Side-chain changes in a helical minibinder against hemerythrin

The site considered here, on a hemerythrin from Betaproteobacteria, posed a problem of mixed chemistry. Aromatic and aliphatic side chains lay among acidic and basic ones on a largely helical surface, so a partner had to cover nonpolar groups while accommodating charges of both signs. All structures and binding effects described below were computed, and none was measured.

The target sequence, possibly one domain of the protein, was: MRKEDPAGWSDDYSVGIPEIDEQHKTLFELVNKIHDAISAHQGSAASREVMDQLVEYTRVHFALEQNLMHTGNFPGYKEHCVLHTNLIDEVVSMQEKINSGKVAISFELLHFLRNWLSKHILVEDKQYARYFNTHGHDQFSNWARRSDEAMKKQRKKWWKFW

The starting minibinder, 71 residues long, was: MSDEKIDKLIAVIILAQVYIMDWIAGFRKYKRKKESGEVDDDDGEKLLAAILKKMIKDLKELKKMLKEILA

Computed backbone of the complex, before any changes:
């Protein structure tokens, strides 16, 4: 359980669905954790481990969002999925280069990720949030909660970090 | 009705969505490398074969998970 909001988060990022808000906070927290590992000179293995955590968490988070948008008939679903796919392409490609030793994790990469997350949440995620406020908010909030809980129940078996 | 089995099915559906995103990302990366000339035809064919092998592995894992729910 989170004791306080991560650096970079503000209440402006809230989409009105507590489980999604917590997932967004976790994404900022993981970016901050990589930044801190680099700043503290904790070595490339520590930074790579947290990068792996970030990539896994992002993949699961995007799948949960896409499931919510699809089951809720959000009109912008397909366009939103393209944005998710584009980021996943980029972070997986960078992860492979980092893990093979070709590229080191940089503050420039972390700045890119933080800015991407900030912009995506404030512009794109808010679109589905506004839609659901007028199209059965409680139903979609309940589905988000159930989906999050279902994935957490499989943590030891299927996912290391959810 | 078993809520635990329903929860497991929800998780398998979300995992399948993660796999699909990975497959799409891999294929789009392959196309970009082929179009840019970064890989030749022989290396491109090996990359595509690796993508297909991962898809088969992921599908086998999903099948296993569904069988566990049915049991």
């Amino acid at each position: 359980m989170r004791k306080e909001d991560p650096a970079g988060w503000s209440d402006d990022y809230s989409v009105g669905i507590p489980e999604i808000d917590e997932q967004h906070k976790t994404l900022f927290e993981l970016v901050n954790k990589i930044h801190d590992a680099i700043s503290a000179h904790q070595g490339s293995a520590a930074s790579r481990e947290v990068m792996d955590q970030l990539v896994e968490y992002t993949r699961v988070h995007f799948a949960l969002e896409q499931n919510l948008m699809h089951t809720g008939n959000f009109p912008g679903y397909k366009e939103h999925c393209v944005l998710h796919t584009n980021l996943i392409d980029e972070v997986v490609s960078m992860q492979e280069k980092i893990n093979s030793g070709k590229v080191a994790i940089s503050f420039e990469l972390l700045h890119f990720l933080r800015n991407w997350l900030s912009k995506h949440i404030l512009v794109e995620d808010k679109q589905y949030a506004r839609y659901f406020n007028t199209h059965g908010h409680d139903q979609f909030s309940n589905w988000a909660r159930r989906s999050d809980e279902a994935m957490k129940k499989q943590r030891k078996k299927w996912w290391k970090f959810w | 009705m078993s809520d635990e089995k329903i929860d497991k099915l929800i998780a398998v559906i979300i995992l399948a969505q993660v796999y699909i995103m990975d497959w799409i990302a891999g294929f789009r990366k392959y196309k970009r490398k082929k179009e840019s000339g970064e890989v030749d035809d022989d290396d491109g064919e090996k990359l595509l074969a690796a993508i297909l092998k991962k898809m088969i592995k992921d599908l086998k894992e999903l099948k296993k998970m569904l069988k566990e729910i049915l049991a």

The binder's first helix made most of the starting interface, with the second contributing M65 and E68. In each trial a script introduced mutations into the baseline, meaning the best design so far, and the variant was compared with that baseline. Mutations were carried forward only where stated. Target residues are identified as such, and all others belong to the binder.

Trial 1 combined I6D/A11W/I14Y/I24N in the first helix, and the variant was expected to bind more weakly than the baseline. A11 had rested against target A150 and W158, and I14 against target L64, S147 and M151. The variant could not be placed reliably on the target. Two large rings may have crowded these sites, although no mutation was isolated.

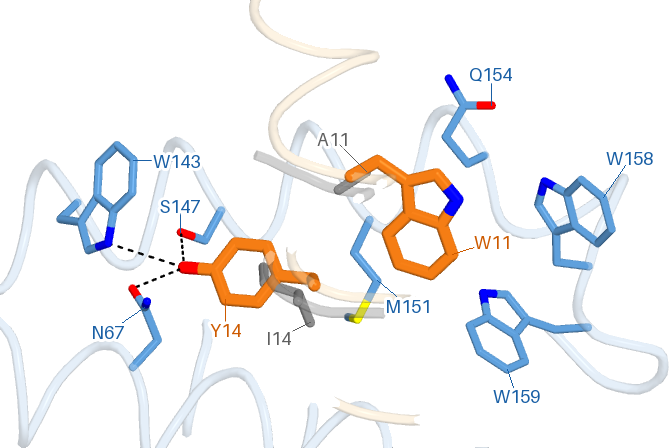
I14Y and A11W near target S147, M151 and W158, with old side chains in gray, new ones in orange and target residues in blue. These views use one predicted model apiece and draw its polar contacts as dashes; the text goes by what most predictions agree on, which may be fewer bonds.

In trial 2, predicted binding after D7N remained comparable. On the first helix, D7 had formed salt bridges with target R146 and K153, whereas the neutral amide made a hydrogen bond to target R146. Negative charge therefore seemed dispensable when a polar contact remained.

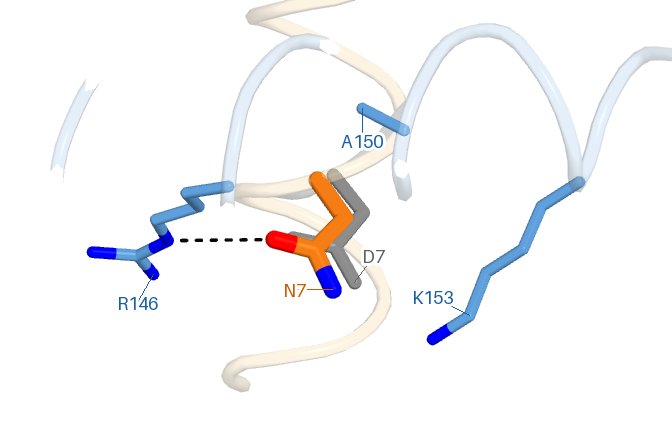
D7N beside target R146, A150 and K153.

Trial 3 introduced I13Q, which was predicted to leave the binder holding the target about as tightly. I13, on the first helix, had only grazed target N67, and glutamine found no lasting partner. Q17 lost its hydrogen bond to target N67 while I14 gained contact with target A63, with no evident net effect.

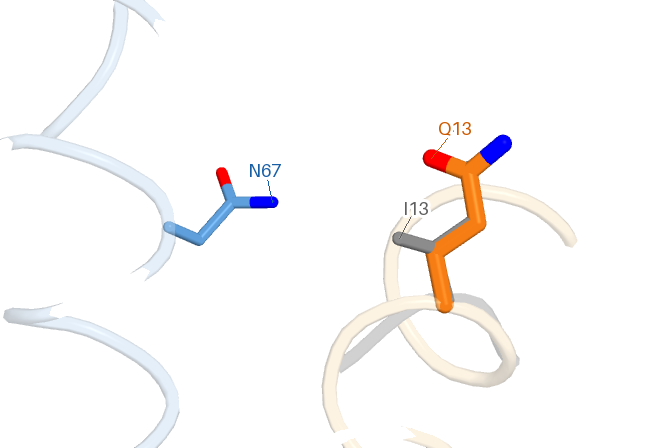
I13Q beside target N67.

The A11N/Q17Y/R28D mutant of trial 4 looked, in the predictions, like a large step backward. No dependable bound arrangement emerged. Along the first helix, the mutations put an amide in a nonpolar contact, replaced the hydrogen-bonding partner of target N67, and set an acid where R28 had paired with target D89. Any of these could have contributed.

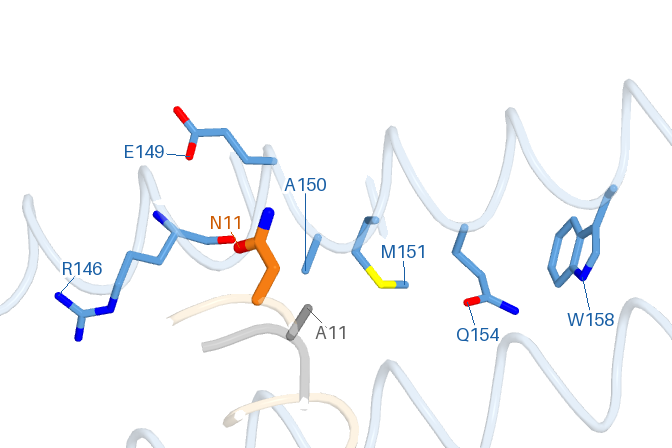
A11N among target A150, M151, Q154 and W158.

The V12A variant of trial 5, set against the baseline, was modelled as an equivalent binder. Alanine still touched target W158 from the first helix, as valine had, which may explain why the smaller side chain sufficed.

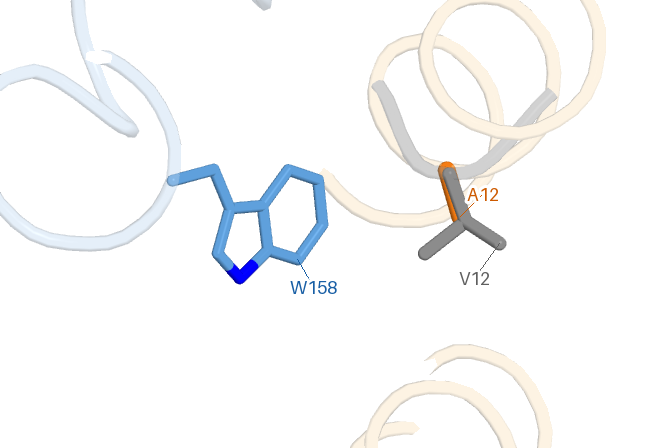
V12A beside target W158.

Trial 6 tested A25K, and weaker binding than the baseline was expected. A25, on the first helix, had lightly brushed target I88 and D89, and the variant had no well-defined position on the target. Despite the nearby acid, lysine may have been too long for the space or repelled by target R59.

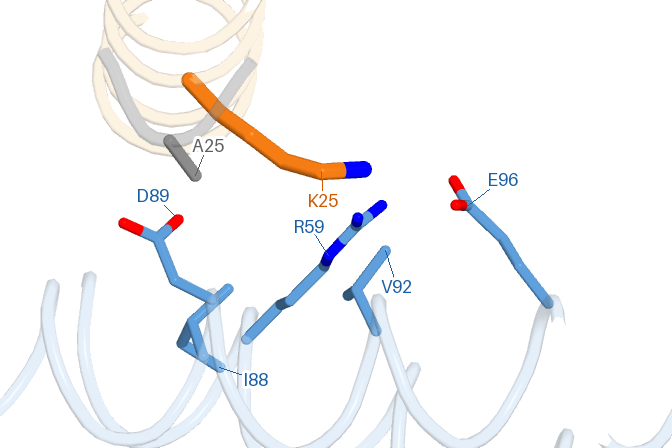
A25K near target R59, I88 and D89.

In trial 7, computed binding after M21Q stayed much the same. Midway along the first helix, M21 had lain against target R59, F62 and A63, whereas glutamine leaned on target I88. A flexible, uncharged side chain of similar size could apparently find alternative packing.

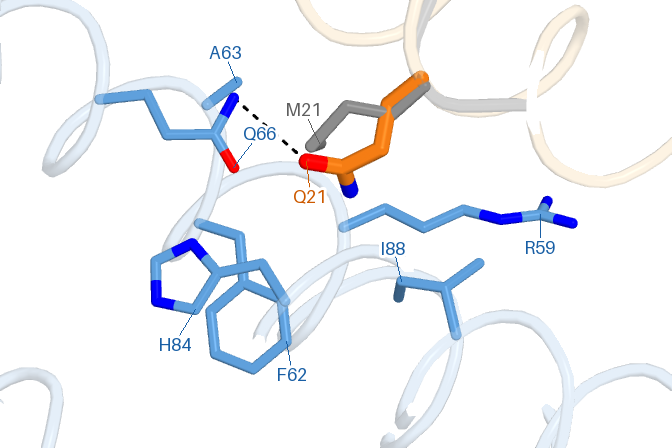
M21Q among target R59, F62, A63 and I88.

Trial 8 introduced A11I/R28Y/M65L, which was predicted to loosen binding. A11 and M65 had met target W158 from different helices, and R28 had bonded to target N86 and D89. With no trustworthy model of the new complex, crowding by branched side chains and loss of the arginine's charge both remained possible causes.

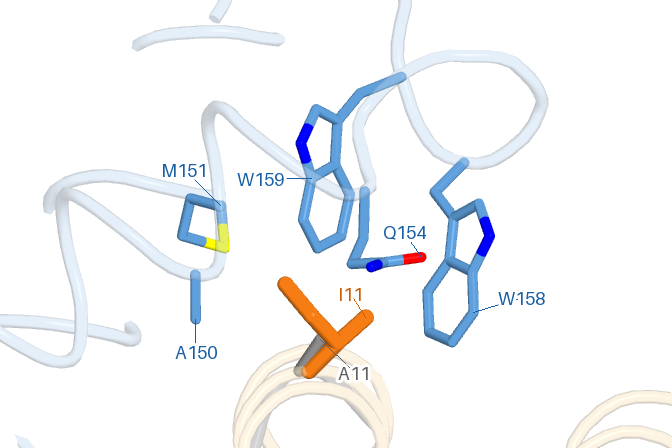
A11I near target A150, M151 and W158.

The I14M mutant of trial 9 looked like a major setback for predicted binding. I14 had fitted against target L64, S147 and M151, and this single change in the first helix left the binding mode unresolved. Because methionine is also hydrophobic and similar in size, the site probably depended on the branched, less flexible shape of isoleucine.

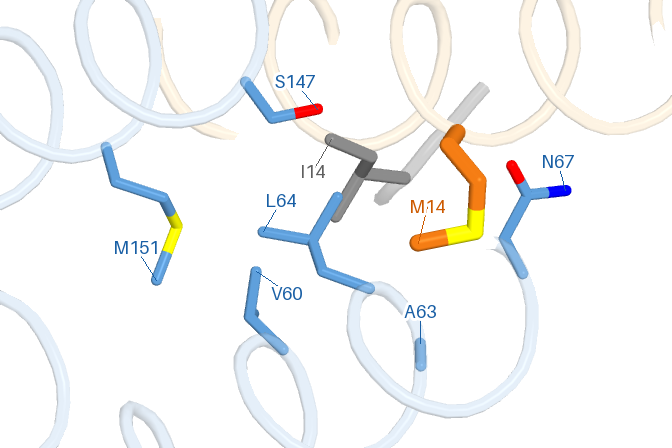
I14M among target V60, L64, S147 and M151.

The I6P/R28I/R32K/E68L variant of trial 10 was computed to be a weaker binder than the baseline. R28 and R32 had paired with target D89, and E68 with target K157, but the new contacts could not be established. Isoleucine and leucine cannot form salt bridges, and proline may also have disturbed the first helix.

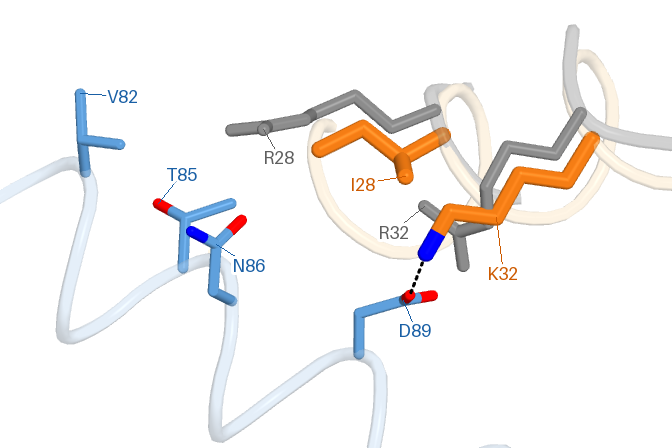
R28I and R32K near target T85, N86 and D89.

Trial 11 combined D22I/R32W/E68K, and the variant was expected to bind less well than the baseline. The original residues, spread over both helices, had formed salt bridges with target R59, D89 and K157, respectively. Removing or reversing their charges was a plausible cause, though the variant's placement was too uncertain to confirm it.

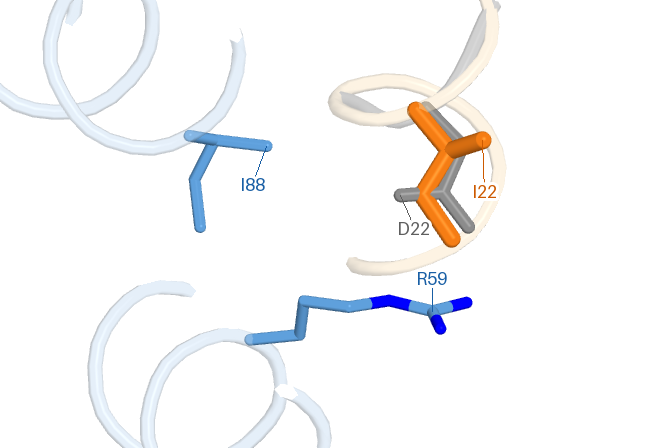
D22I near target R59 and I88, with the variant laid onto the earlier design's pose.

In trial 12, modelled binding after L15F remained comparable. L15, on the first helix, had touched target W159, and the ring additionally reached target M151 and W158. Losses elsewhere, including the salt bridge from R28 to target D89, may have offset the broader packing.

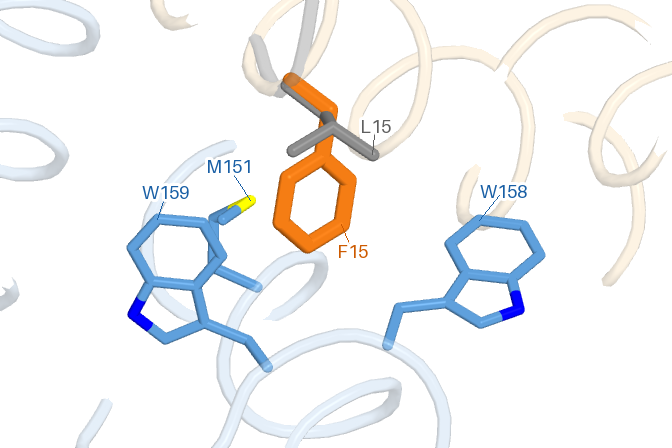
L15F beside target M151, W158 and W159.

Trial 13 introduced V12L, which was predicted to tighten binding, and the variant became the baseline. Both side chains lay against target W158, while I14 lost contact with target S147, so the contacts alone did not explain the gain. Leucine's longer reach may have covered the indole ring better than either valine or alanine.

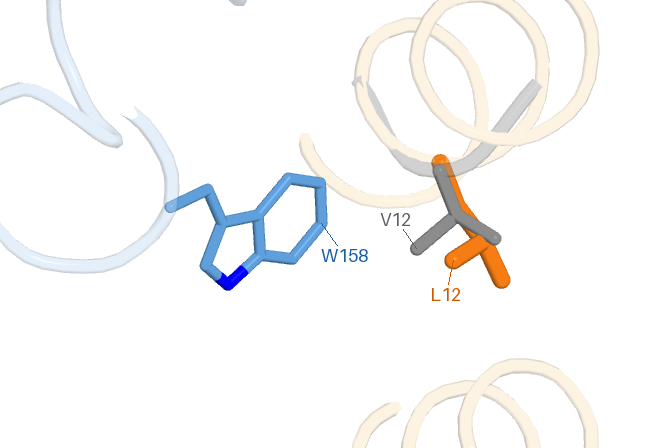
V12L beside target W158.

The E38D mutant of trial 14 looked neutral for predicted binding. Neither acid made a persistent target contact from this loop position, consistent with the small consequence of shortening it.

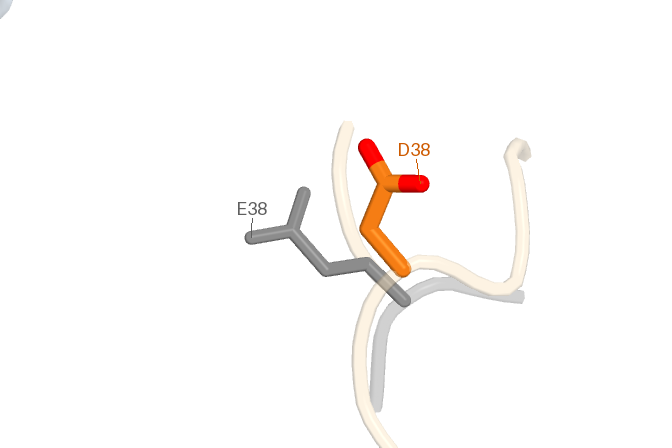
E38D, with no target residue close enough to be drawn.

The D22R/A25S/K33F variant of trial 15 was modelled as a far stronger binder than the baseline, and all three first-helix mutations were carried forward. D22 had paired with target R59, whereas R22 formed a salt bridge with target E56 while still lying against target R59. S25 added a hydrogen bond to that same arginine, suggesting that a small hydroxyl fitted where lysine had not. Position 33 had no stable contact before or after. A11 also reached target M151, although R28 and K29 lost polar bonds to target N86 and E96, respectively. The gain could not be assigned to one mutation.

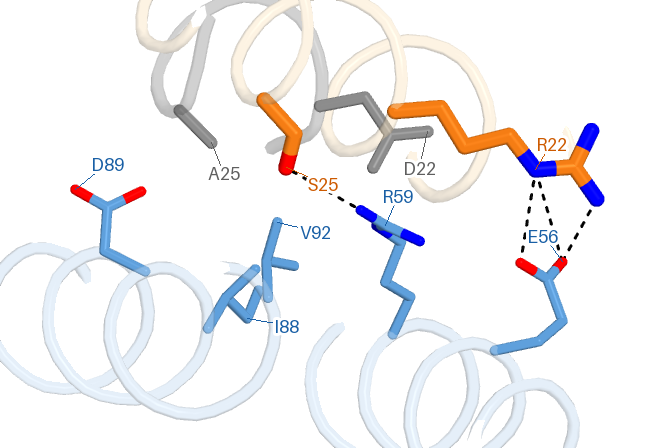
D22R and A25S near target E56, R59, I88 and D89.

Trial 16 combined L12F/M21F/R28F/R32Q in the first helix, and much weaker binding than the baseline was expected. F12 stayed against target W158, but F21 merely grazed target Q66, giving up methionine's packing with target R59, F62, A63 and I88. The salt bridges from R28 to target D89 and from R32 to target E96 also vanished, suggesting that this stretch of the helix had disengaged.

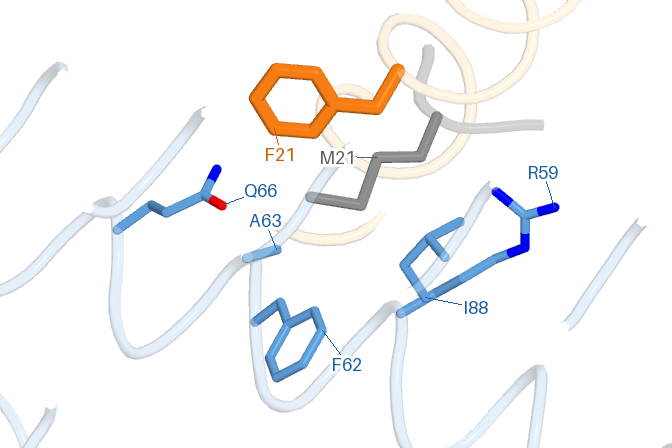
M21F among target R59, F62, A63, Q66 and I88.

In trial 17, predicted binding after D3E/Y19W/D40N deteriorated sharply. D3, early in the first helix, had scarcely reached target R146, and neither Y19 in that helix nor D40 in the loop had held a target contact. No reliable complex was obtained, and the contacts did not explain the result.

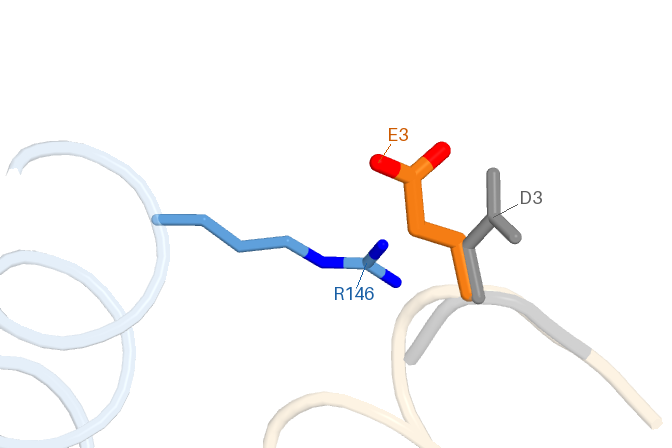
D3E near target R146, with the variant laid onto the earlier design's pose.

Trial 18 introduced K8I/M21K/R32N in the first helix, which was predicted to leave binding far looser. K8 had been marginal to the interface, but M21 had occupied a largely nonpolar patch and R32 had paired with target E96. The new geometry was uncertain. A charge at position 21 may have been harder to accommodate than neutral glutamine, and asparagine could not replace the salt bridge.

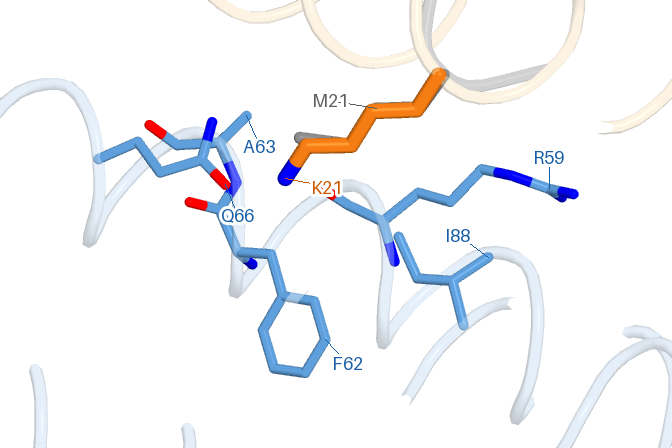
M21K near target R59, F62, A63 and I88, with the variant laid onto the earlier design's pose.

The D3E/K8A/K29S/I56A mutant of trial 19 looked like an improvement in computed binding and was retained. The longer E3 formed a salt bridge with target R146, and S29 replaced lysine's packing against target E96 with a hydrogen bond. A8 remained marginal, and position 56 in the second helix had no steady target partner. R28 regained its hydrogen bond to target N86, while L15 and V18 lost contact with target W159. D3E had also appeared in trial 17, so it did not by itself ensure a gain.

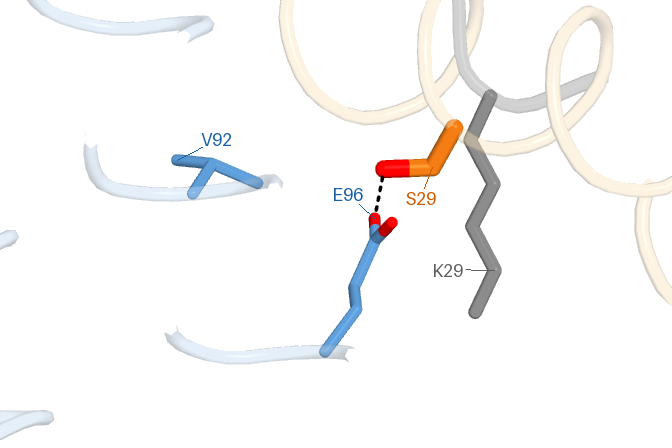
K29S beside target V92 and E96.

The best design overall carried D3E/K8A/V12L/D22R/A25S/K29S/K33F/I56A. It had a confidently modelled interface and was predicted to bind far better than the starting design.

Its sequence was: MSEEKIDALIALIILAQVYIMRWISGFRSYKRFKESGEVDDDDGEKLLAAILKKMAKDLKELKKMLKEILA

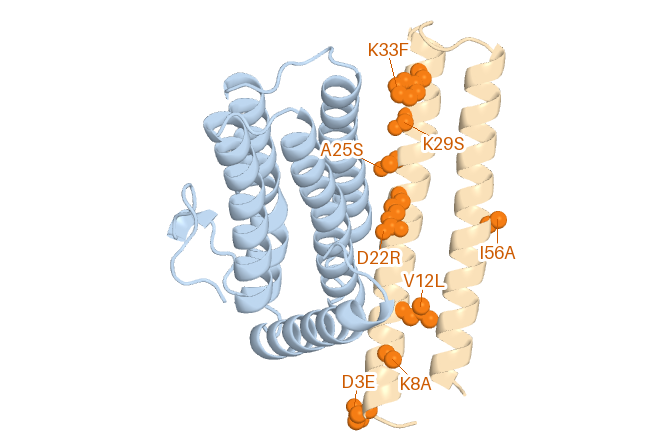
The whole final complex, with the target in pale blue, the binder in pale orange and side chains that differ from the start as orange spheres.

Taken together, the predictions favored a helix with a closely fitted nonpolar stretch. This comprised I10 against target W143, a small residue at position 11, leucine at 12 against target W158, and isoleucine at 14 against target L64 and M151, continuing through L15, V18 and a flexible, uncharged residue at 21. Single mutations supported the choices at 12 and 14 most directly, and showed tolerance of phenylalanine at 15 and glutamine at 21.

Around this stretch, the predictions favored polar groups matched to their neighbors, mostly on the evidence of combined mutations. These were an acid at 3 and an acid or amide at 7 for target R146, arginine at 22 for target E56, serines at 25 and 29 for target R59 and E96, and arginines at 28 and 32 for target D89 and E96. They disfavored methionine at 14 and lysine at 25, as well as combinations that enlarged residue 11, placed a ring or a positive charge at 21, or removed R28 or R32.